Side-chain changes in a nanobody against an ABM domain-containing protein

The nanobody covers a largely helical surface of its target, an ABM domain-containing protein from Botryosphaeriaceae, where small alanines lie among long, charged side chains. Every structure and binding outcome here is predicted by computation, not measured.

Target: MSGVTVIAVITPKAEHKAVALEGFSRLAAEVEKNEPDCTVFRIHETEEGEFVIFQQYKTKAAWEAHQNSEYSKKARASSEAAGGLAKEPSVKVFSSTGTAGFGPR

Starting nanobody: QVQLVESGGGLVQAGGSLRLSCGASGTNLPFEVMGWYRQASGKQRELVASILSDGETFYADSVKGRFTISRDNAKNTVYLQMNSLKPEDTAVYYCKAANFLPPYWYTYWGQGTQVTVSS

Backbone model:
């Protein structure tokens, strides 16, 4: 079983940050309710004001199902339609290198 | 390969109307978002109106009640009906379309069409 980790960096315009965070919170609630194979979905913010969404999925198929859900599509489309992003989103999809590093203590 | 082509710009007197069209070529997939932006000389490009594939619309406050965005998903075409035009609406109008093809966003812009509203 091959897990997948995803980092999405979303950079809203300064005047849209509060609305964007509220939107991410609603998206996270949908994911928590509907996607048991998404094991982590956590929103972080850099010191520069970028949002970093750290995600873990049990499989690549679970990640793909997340991307194709109607609420995920709507969240992405609404953000784009409102013209609220300062930069295009950056998405990295990756997996563990095996035994390198350590987990939570 | 995706190309957006605007048409319908021109010179019009204040109070008049114009209809902009933007057709997409190079794909049969409907875009998740289509919209219109404008850039007046010396200003930043700004959102005018946008429309989702399900028909939900977004408008800048400055154009609400005067402009109407619509789309034809079968033709991959977006329209902007501009009524009650003011000199402040003078700008180059750009068509924008966007899709998410995992893991990447793809955003496309047209070449722009000039709208000039004389007083």
């Amino acid at each position: 079983m091959s897990g997948v980790t995803v980092i999405a960096v979303i950079t809203p315009k300064a005047e849209h940050k509060a609305v964007a965070l509220e939107g991410f919170s609603r998206l996270a609630a949908e994911v928590e309710k509907n996607e048991p194979d998404c094991t982590v979905f956590r929103i972080h913010e850099t010191e520069e004001g970028e949002f970093v969404i750290f995600q873990q999925y049990k499989t690549k198929a679970a990640w793909e199902a997340h991307q194709n859900s109607e609420y995920s599509k709507k969240a992405r489309a609404s953000s784009e339609a409102a013209g609220g992003l300062a930069k295009e989103p950056s998405v990295k999809v990756f997996s563990s290198t095996g035994t390198a590093g350590f987990g939570p203590r | 390969q995706v190309q957006l082509v605007e048409s319908g710009g021109g010179l019009v007197q204040a109070g008049g109307s114009l209809r902009l069209s933007c057709g997409a070529s190079g794909t049969n997939l409907p875009f998740e978002v289509m919209g219109w932006y404008r850039q007046a000389s010396g200003k930043q490009r700004e959102l005018v109106a946008s429309i989702l594939s399900d028909g939900e619309t977004f408008y800048a406050d400055s154009v609400k009640g005067r402009f109407t965005i619509s789309r034809d998903n079968a033709k991959n075409t977006v329209y902007l009906q501009m009524n009650s035009l003011k000199p402040e609406d003078t700008a180059v109008y750009y068509c924008k379309a966007a899709n998410f093809l995992p893991p990447y966003w793809y955003t496309y812009w047209g070449q722009g069409t000039q709208v000039t509203v004389s007083s």

Numbering is sequential along each chain, not by an antibody scheme. Each variant changes the incumbent, the best nanobody so far, and is compared with it.

1. Problem: What does Leu52→Tyr, in CDR2, do to the predicted strength of the complex? Solution: Weakens it greatly. Leu52 rests against the target's Lys74, Ala77 and Ala81, whereas the tyrosine variant cannot be placed reliably. The ring is probably too bulky here. Leu52 stays.

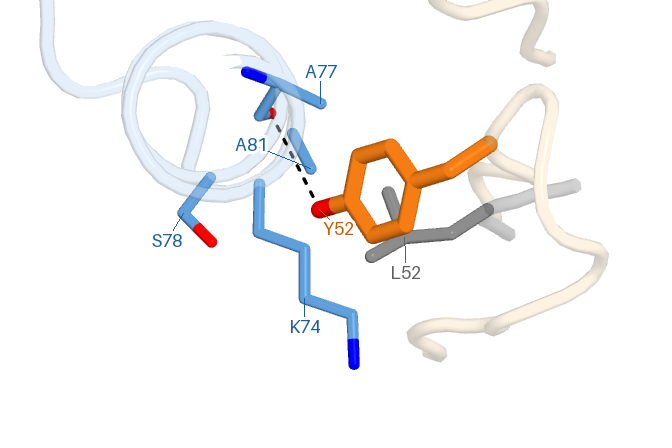
Leu52→Tyr beside the target's Lys74, Ala77, Ser78 and Ala81, with the old side chain gray, the new one orange and target residues blue. In every panel, a dashed line is a polar contact in that particular model; the text goes by what most predictions agree on, which may be fewer bonds.

2. Problem: Is the predicted effect of Val33→Phe, in CDR1, on affinity positive, negative, or null? Solution: Negative. Val33 nestles against the target's Ala77, Glu80 and Ala81. With phenylalanine no dependable binding mode emerges, suggesting limited room. Val33 stays.

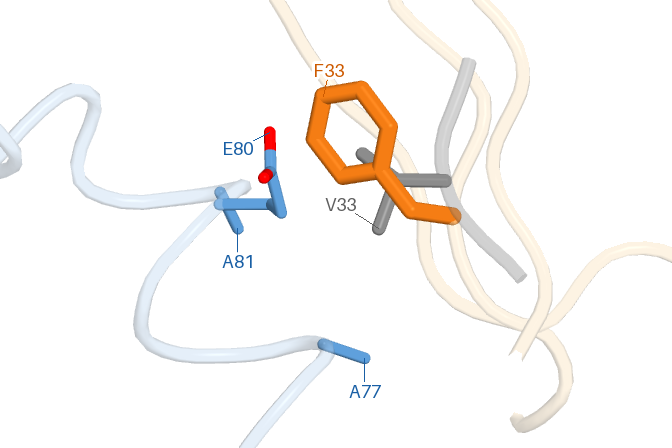
Val33→Phe near the target's Ala77, Glu80 and Ala81.

3. Problem: What's the predicted binding outcome of Glu32→Asp and Val33→Leu in CDR1, with Leu52→Ala in CDR2? Solution: A large reduction. The complex becomes uncertain. Shortening Glu32 may break its salt bridge to the target's Arg76, while the other changes reshape the nonpolar contact with the target's Ala77 and Ala81. Their effects cannot be separated, and none is kept.

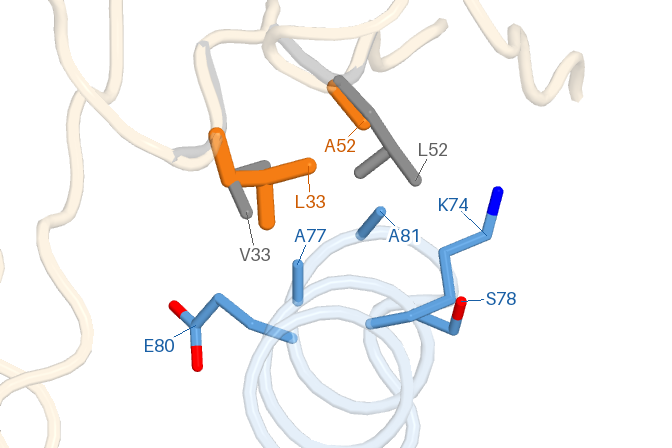
Val33→Leu and Leu52→Ala, laid onto the earlier pose near the target's Lys74, Ala77, Glu80 and Ala81.

4. Problem: Is the Ala98→Phe variant, changed in CDR3, a weaker or stronger predicted partner for the target? Solution: Stronger, it appears. Both side chains meet the target's Glu80, but the ring presumably covers more of it. The nanobody's Trp105 gives up that glutamate, while its Pro102 reaches the target's Gln67. This variant becomes the incumbent.

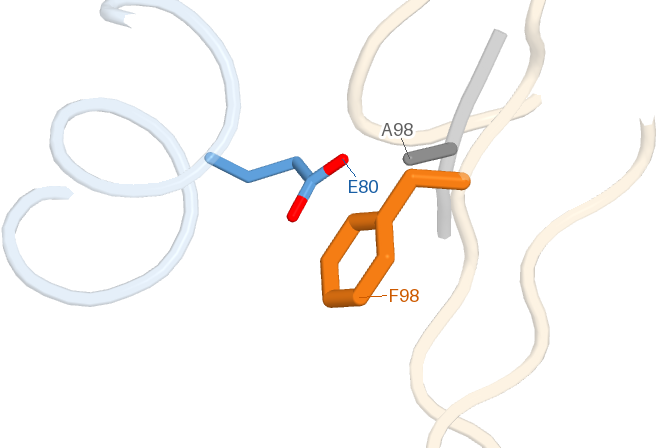
Ala98→Phe beside the target's Glu80.

5. Problem: What does Pro103→Leu, in CDR3, do to the modelled strength of the complex? Solution: Weakens it. Proline grazes the target's Trp63, Val91 and Val93, and leucine sits more firmly against Trp63 and Val93. However, the nanobody's Glu32, Leu47 and Pro102 lose the target's Arg76, Ala82 and Gln67, respectively. In this setting the losses seem to outweigh the gain, and Pro103 stays.

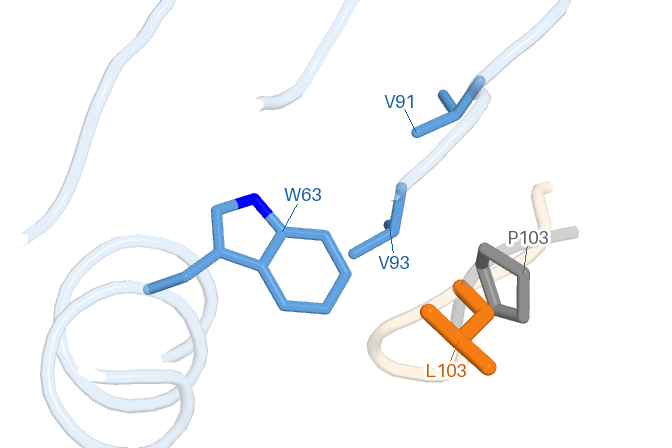
Pro103→Leu near the target's Trp63, Val91 and Val93.

6. Problem: Is the computed effect of Leu52→Ile with Phe58→Tyr, both in CDR2, on affinity positive, negative, or null? Solution: Positive. Position 52 trades the target's Lys74 for Ala81 and keeps Ala77. Position 58 lets go of the target's Ser78 but holds Ala81 and Ala82. Branched isoleucine may fit the alanines better, though this pair alone cannot assign credit. Both changes enter the incumbent.

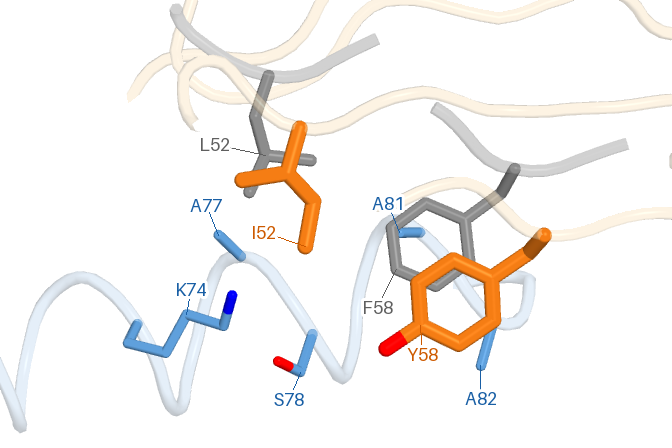
Leu52→Ile and Phe58→Tyr along the target's Lys74, Ala77, Ser78, Ala81 and Ala82.

7. Problem: What's the expected binding outcome of Glu56→Tyr and Tyr58→Glu in CDR2, with Phe100→Pro in CDR3? Solution: A large reduction. No credible complex is found. The changes remove a salt bridge to the target's Lys74, put charge by its Ala81 and Ala82, and take a ring off its Arg76. Any could be costly, and all are dropped.

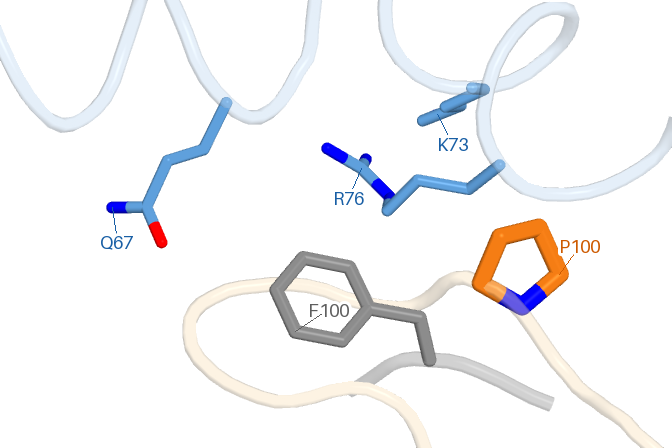
Phe100→Pro near the target's Gln67, Lys73 and Arg76.

8. Problem: Is the CDR2 variant Ser50→Gly, Ile52→Pro, Asp54→Asn a weaker or stronger predicted partner? Solution: Weaker, it appears. Gly50 loses serine's hydrogen bond to the target's Ala81 backbone, Pro52 retains only the target's Ala77, and neutral Asn54 forfeits the salt bridge to its Lys74. The nanobody shifts, and a new hydrogen bond from its Tyr37 to the target's Glu80 apparently cannot compensate. The incumbent stands.

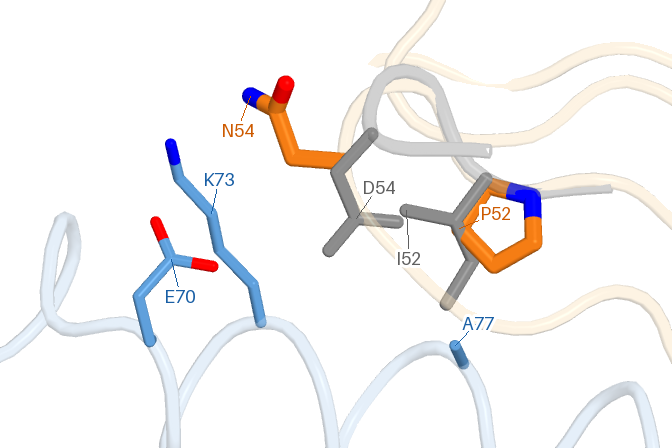
Ile52→Pro and Asp54→Asn near the target's Glu70, Lys73 and Ala77, with the old binder laid onto the new pose.

9. Problem: What does Leu29→Ser, in CDR1, do to the predicted strength of the complex? Solution: Nothing notable. Neither side chain makes lasting contact with the target, which probably explains the indifference. The incumbent is unchanged.

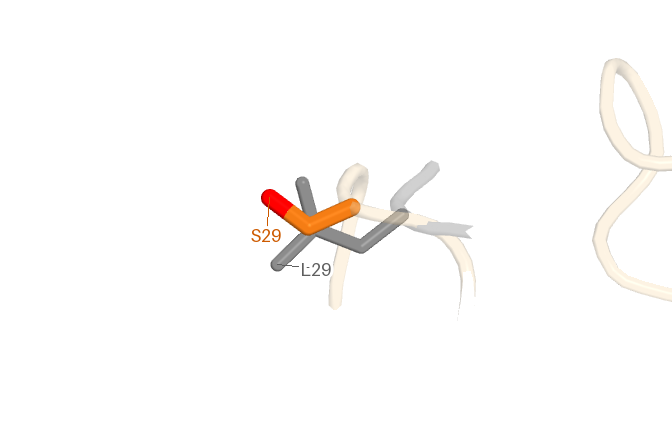
Leu29→Ser, with no target residue close enough to draw.

10. Problem: Is the modelled effect of Glu32→Met in CDR1 and Asp54→Gly in CDR2 on affinity positive, negative, or null? Solution: Strongly negative. The original acids pair with the target's Arg76 and Lys74, respectively. Without them the placement is unreliable, suggesting that this basic patch favors negative charge, though neither loss is isolated. Both acids stay.

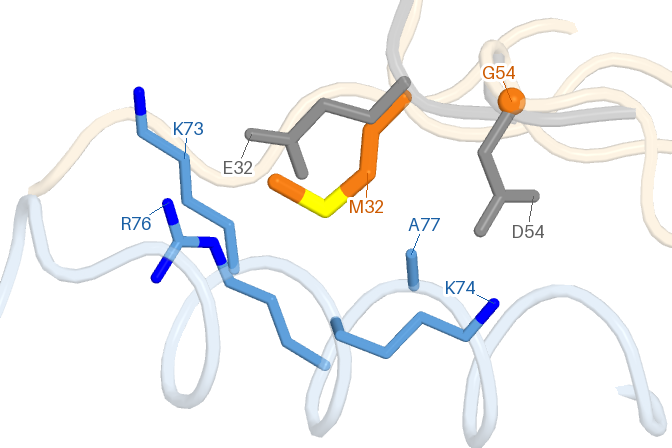
Glu32→Met and Asp54→Gly, laid onto the earlier pose near the target's Lys73, Lys74, Arg76 and Ala77.

11. Problem: What's the predicted binding outcome of Ser50→Ile in CDR2, with Phe100→Trp and Pro102→Ser in CDR3? Solution: A large reduction. Ile50 touches the target's Glu80 and Ala81 but lacks serine's hydrogen bond. Trp100 leaves the target's Arg76 for Val91 and a hydrogen bond to Gln67, while Ser102 only brushes its Trp63. The shifted nanobody pulls its Val33 off the target's Glu80 and Ala81 and brings its Asp54 near the target's Glu70, a likely repulsion. Nothing is kept.

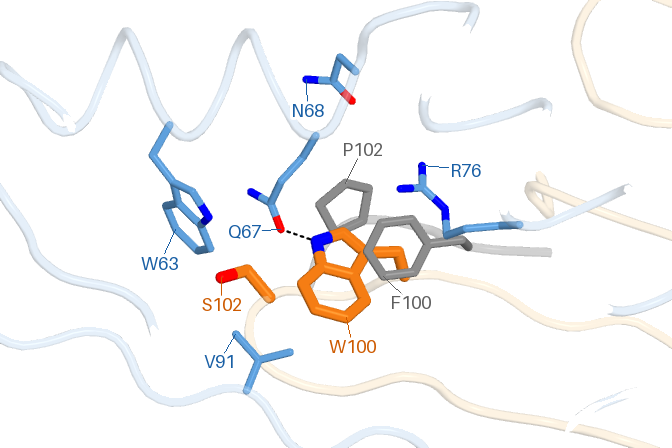
Phe100→Trp and Pro102→Ser near the target's Trp63, Gln67, Arg76 and Val91.

12. Problem: Does Glu32→Asp in CDR1, with Pro102→Gly in CDR3, make a weaker or stronger predicted partner? Solution: Weaker, it appears. The shorter Asp32 no longer reaches the target's Arg76, and glycine, which like proline only skims the target's Gln67, may loosen the loop. New contacts from the nanobody's Ile52 and Thr107 to the target's Ser78 and Glu88 seem insufficient. The incumbent stands.

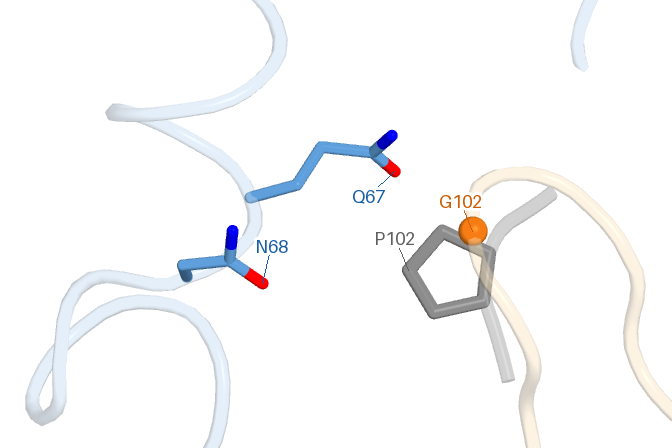
Pro102→Gly near the target's Gln67 and Asn68.

13. Problem: What does Pro103→Leu do to the computed strength of the complex with Ile52 and Tyr58 present? Solution: Weakens it. Leucine exchanges proline's faint touch on the target's Gln67 for contact with Val93. The nanobody's Glu32 again loses the target's Arg76, apparently without adequate compensation. Pro103 stays.

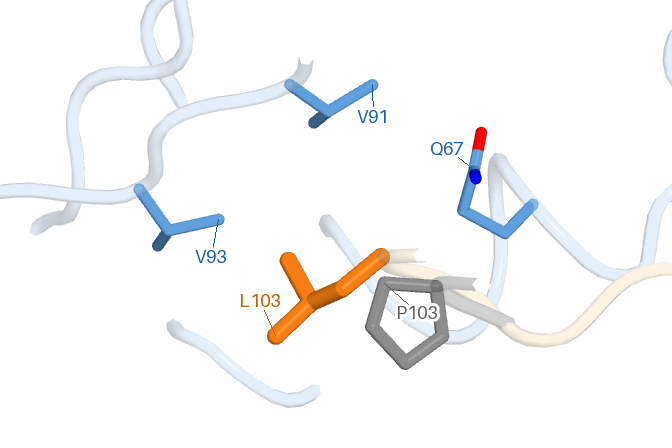
Pro103→Leu near the target's Gln67, Val91 and Val93.

14. Problem: Is the predicted effect of Tyr58→Phe, in CDR2, on affinity positive, negative, or null? Solution: Null. Phenylalanine lies more lightly on the target's Ala81 and Ala82, yet the hydroxyl seems dispensable. This points to Ile52 as the likelier source of variant 6's gain. Tyr58 stays.

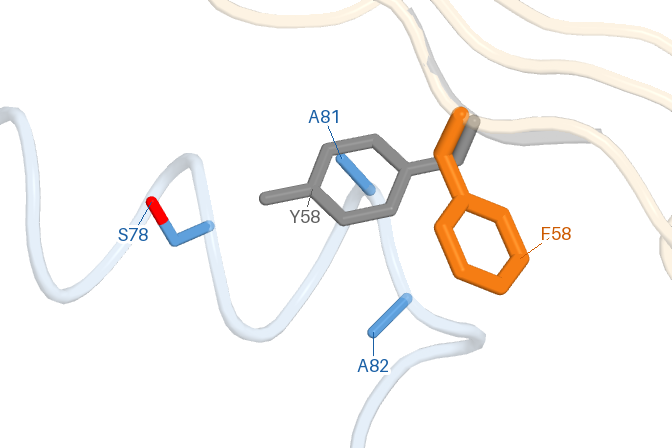
Tyr58→Phe beside the target's Ser78, Ala81 and Ala82.

15. Problem: What's the predicted binding outcome of Leu29→Ser in CDR1, with Pro102→Asp and Pro103→Leu in CDR3? Solution: An improvement. Ser29 and Asp102 make no stable target contact, but Leu103 now lies against the target's Trp63 and Glu64, with a backbone hydrogen bond to Gln67. The nanobody's Phe100 and Trp105 gain the target's Lys73, and its Phe98 replaces Phe100 at the target's Arg76. The variant gains even though its Glu32 loses the salt bridge and its Leu47 leaves the target's Ala82. Since Ser29 alone is neutral and Leu103 alone unfavorable, replacing both prolines may let the loop resettle, but Asp102 is never tested alone. All three enter the incumbent.

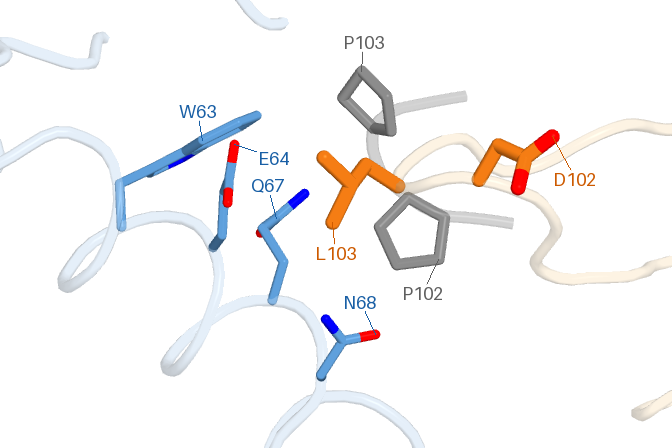
Pro103→Leu and Pro102→Asp near the target's Trp63, Glu64, Gln67 and Asn68, with the old binder laid onto the new pose.

16. Problem: Does Ile52→Leu in CDR2, with Phe100→Tyr and Thr107→Arg in CDR3, make a weaker or stronger predicted partner? Solution: Much weaker, it appears. In the incumbent, Ile52 covers the target's Ala77, Ser78 and Ala81, Phe100 meets its Gln67 and Lys73, and Thr107 grazes its Glu88. The variant has no trustworthy placement, so contacts cannot identify the cause. All three are dropped.

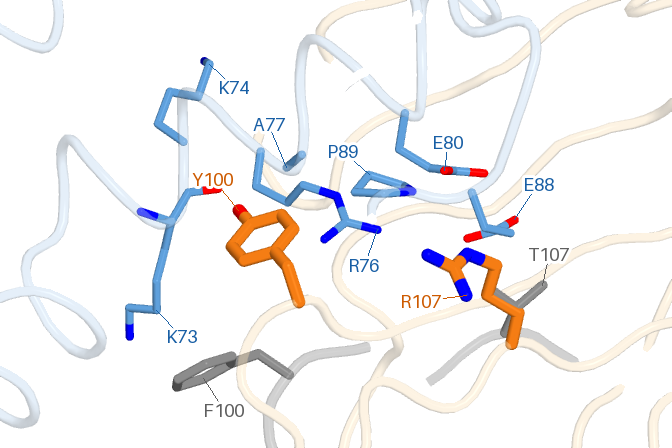
Phe100→Tyr and Thr107→Arg, laid onto the earlier pose near the target's Lys73, Arg76, Glu80 and Glu88.

17. Problem: What do Val33→Ala in CDR1, and Asp54→Asn and Glu56→Asp in CDR2, do to the predicted strength of the complex? Solution: Weaken it greatly. No convincing arrangement emerges. Alanine offers less surface to the target's Ala77 and Ala81, and of the two acids holding its Lys74, one is neutralized and the other shortened. These effects may compound, and the incumbent stands.

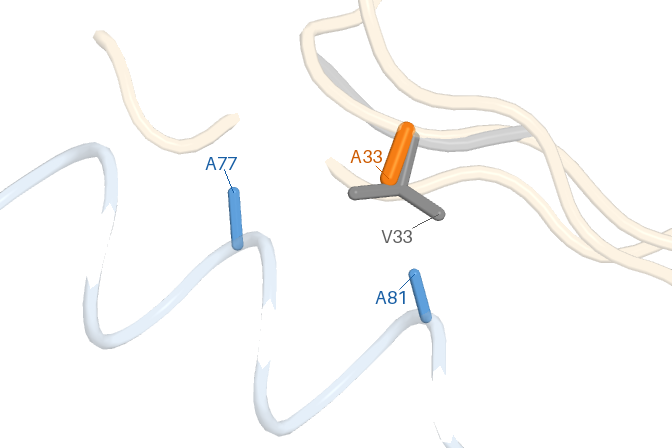
Val33→Ala, laid onto the earlier pose beside the target's Ala77 and Ala81.

The best design is variant 15, carrying Leu29→Ser, Leu52→Ile, Phe58→Tyr, Ala98→Phe, Pro102→Asp and Pro103→Leu. It is predicted to bind far better than the start, with moderate confidence in its interface.

Final nanobody: QVQLVESGGGLVQAGGSLRLSCGASGTNSPFEVMGWYRQASGKQRELVASIISDGETYYADSVKGRFTISRDNAKNTVYLQMNSLKPEDTAVYYCKAFNFLDLYWYTYWGQGTQVTVSS

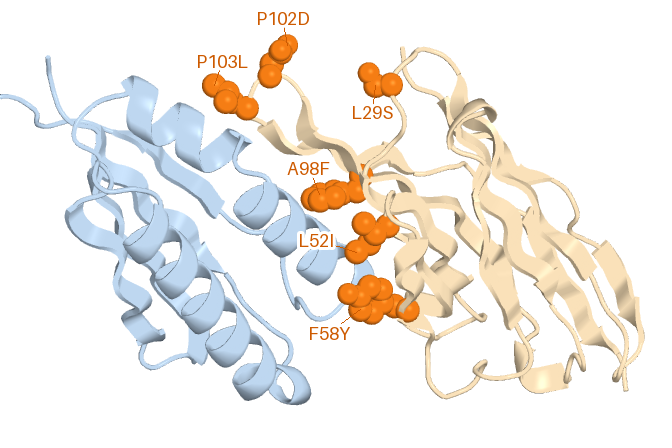
The whole final complex, target pale blue and binder pale orange, with side chains that differ from the start as orange spheres.

The predictions favor compact, branched nanobody side chains, Val33 and Ile52, over the target's Ala77 and Ala81, with Ser50 bonding to that Ala81's backbone and either tested ring at 58 alongside. Around this center, they favor complementary charges: the nanobody's Asp54 and Glu56 at the target's Lys74, and its Lys96, never varied, at the target's Glu80. In CDR3, Phe98, Phe100 and Trp105 cover the long side chains of the target's Lys73, Arg76 and Glu80, while Leu103 is favored only in the combination that includes Asp102. The predictions disfavor aromatic bulk at 33 or 52 and, on evidence from combined changes only, replacing Ser50 or stripping the acids that face the target's Lys74.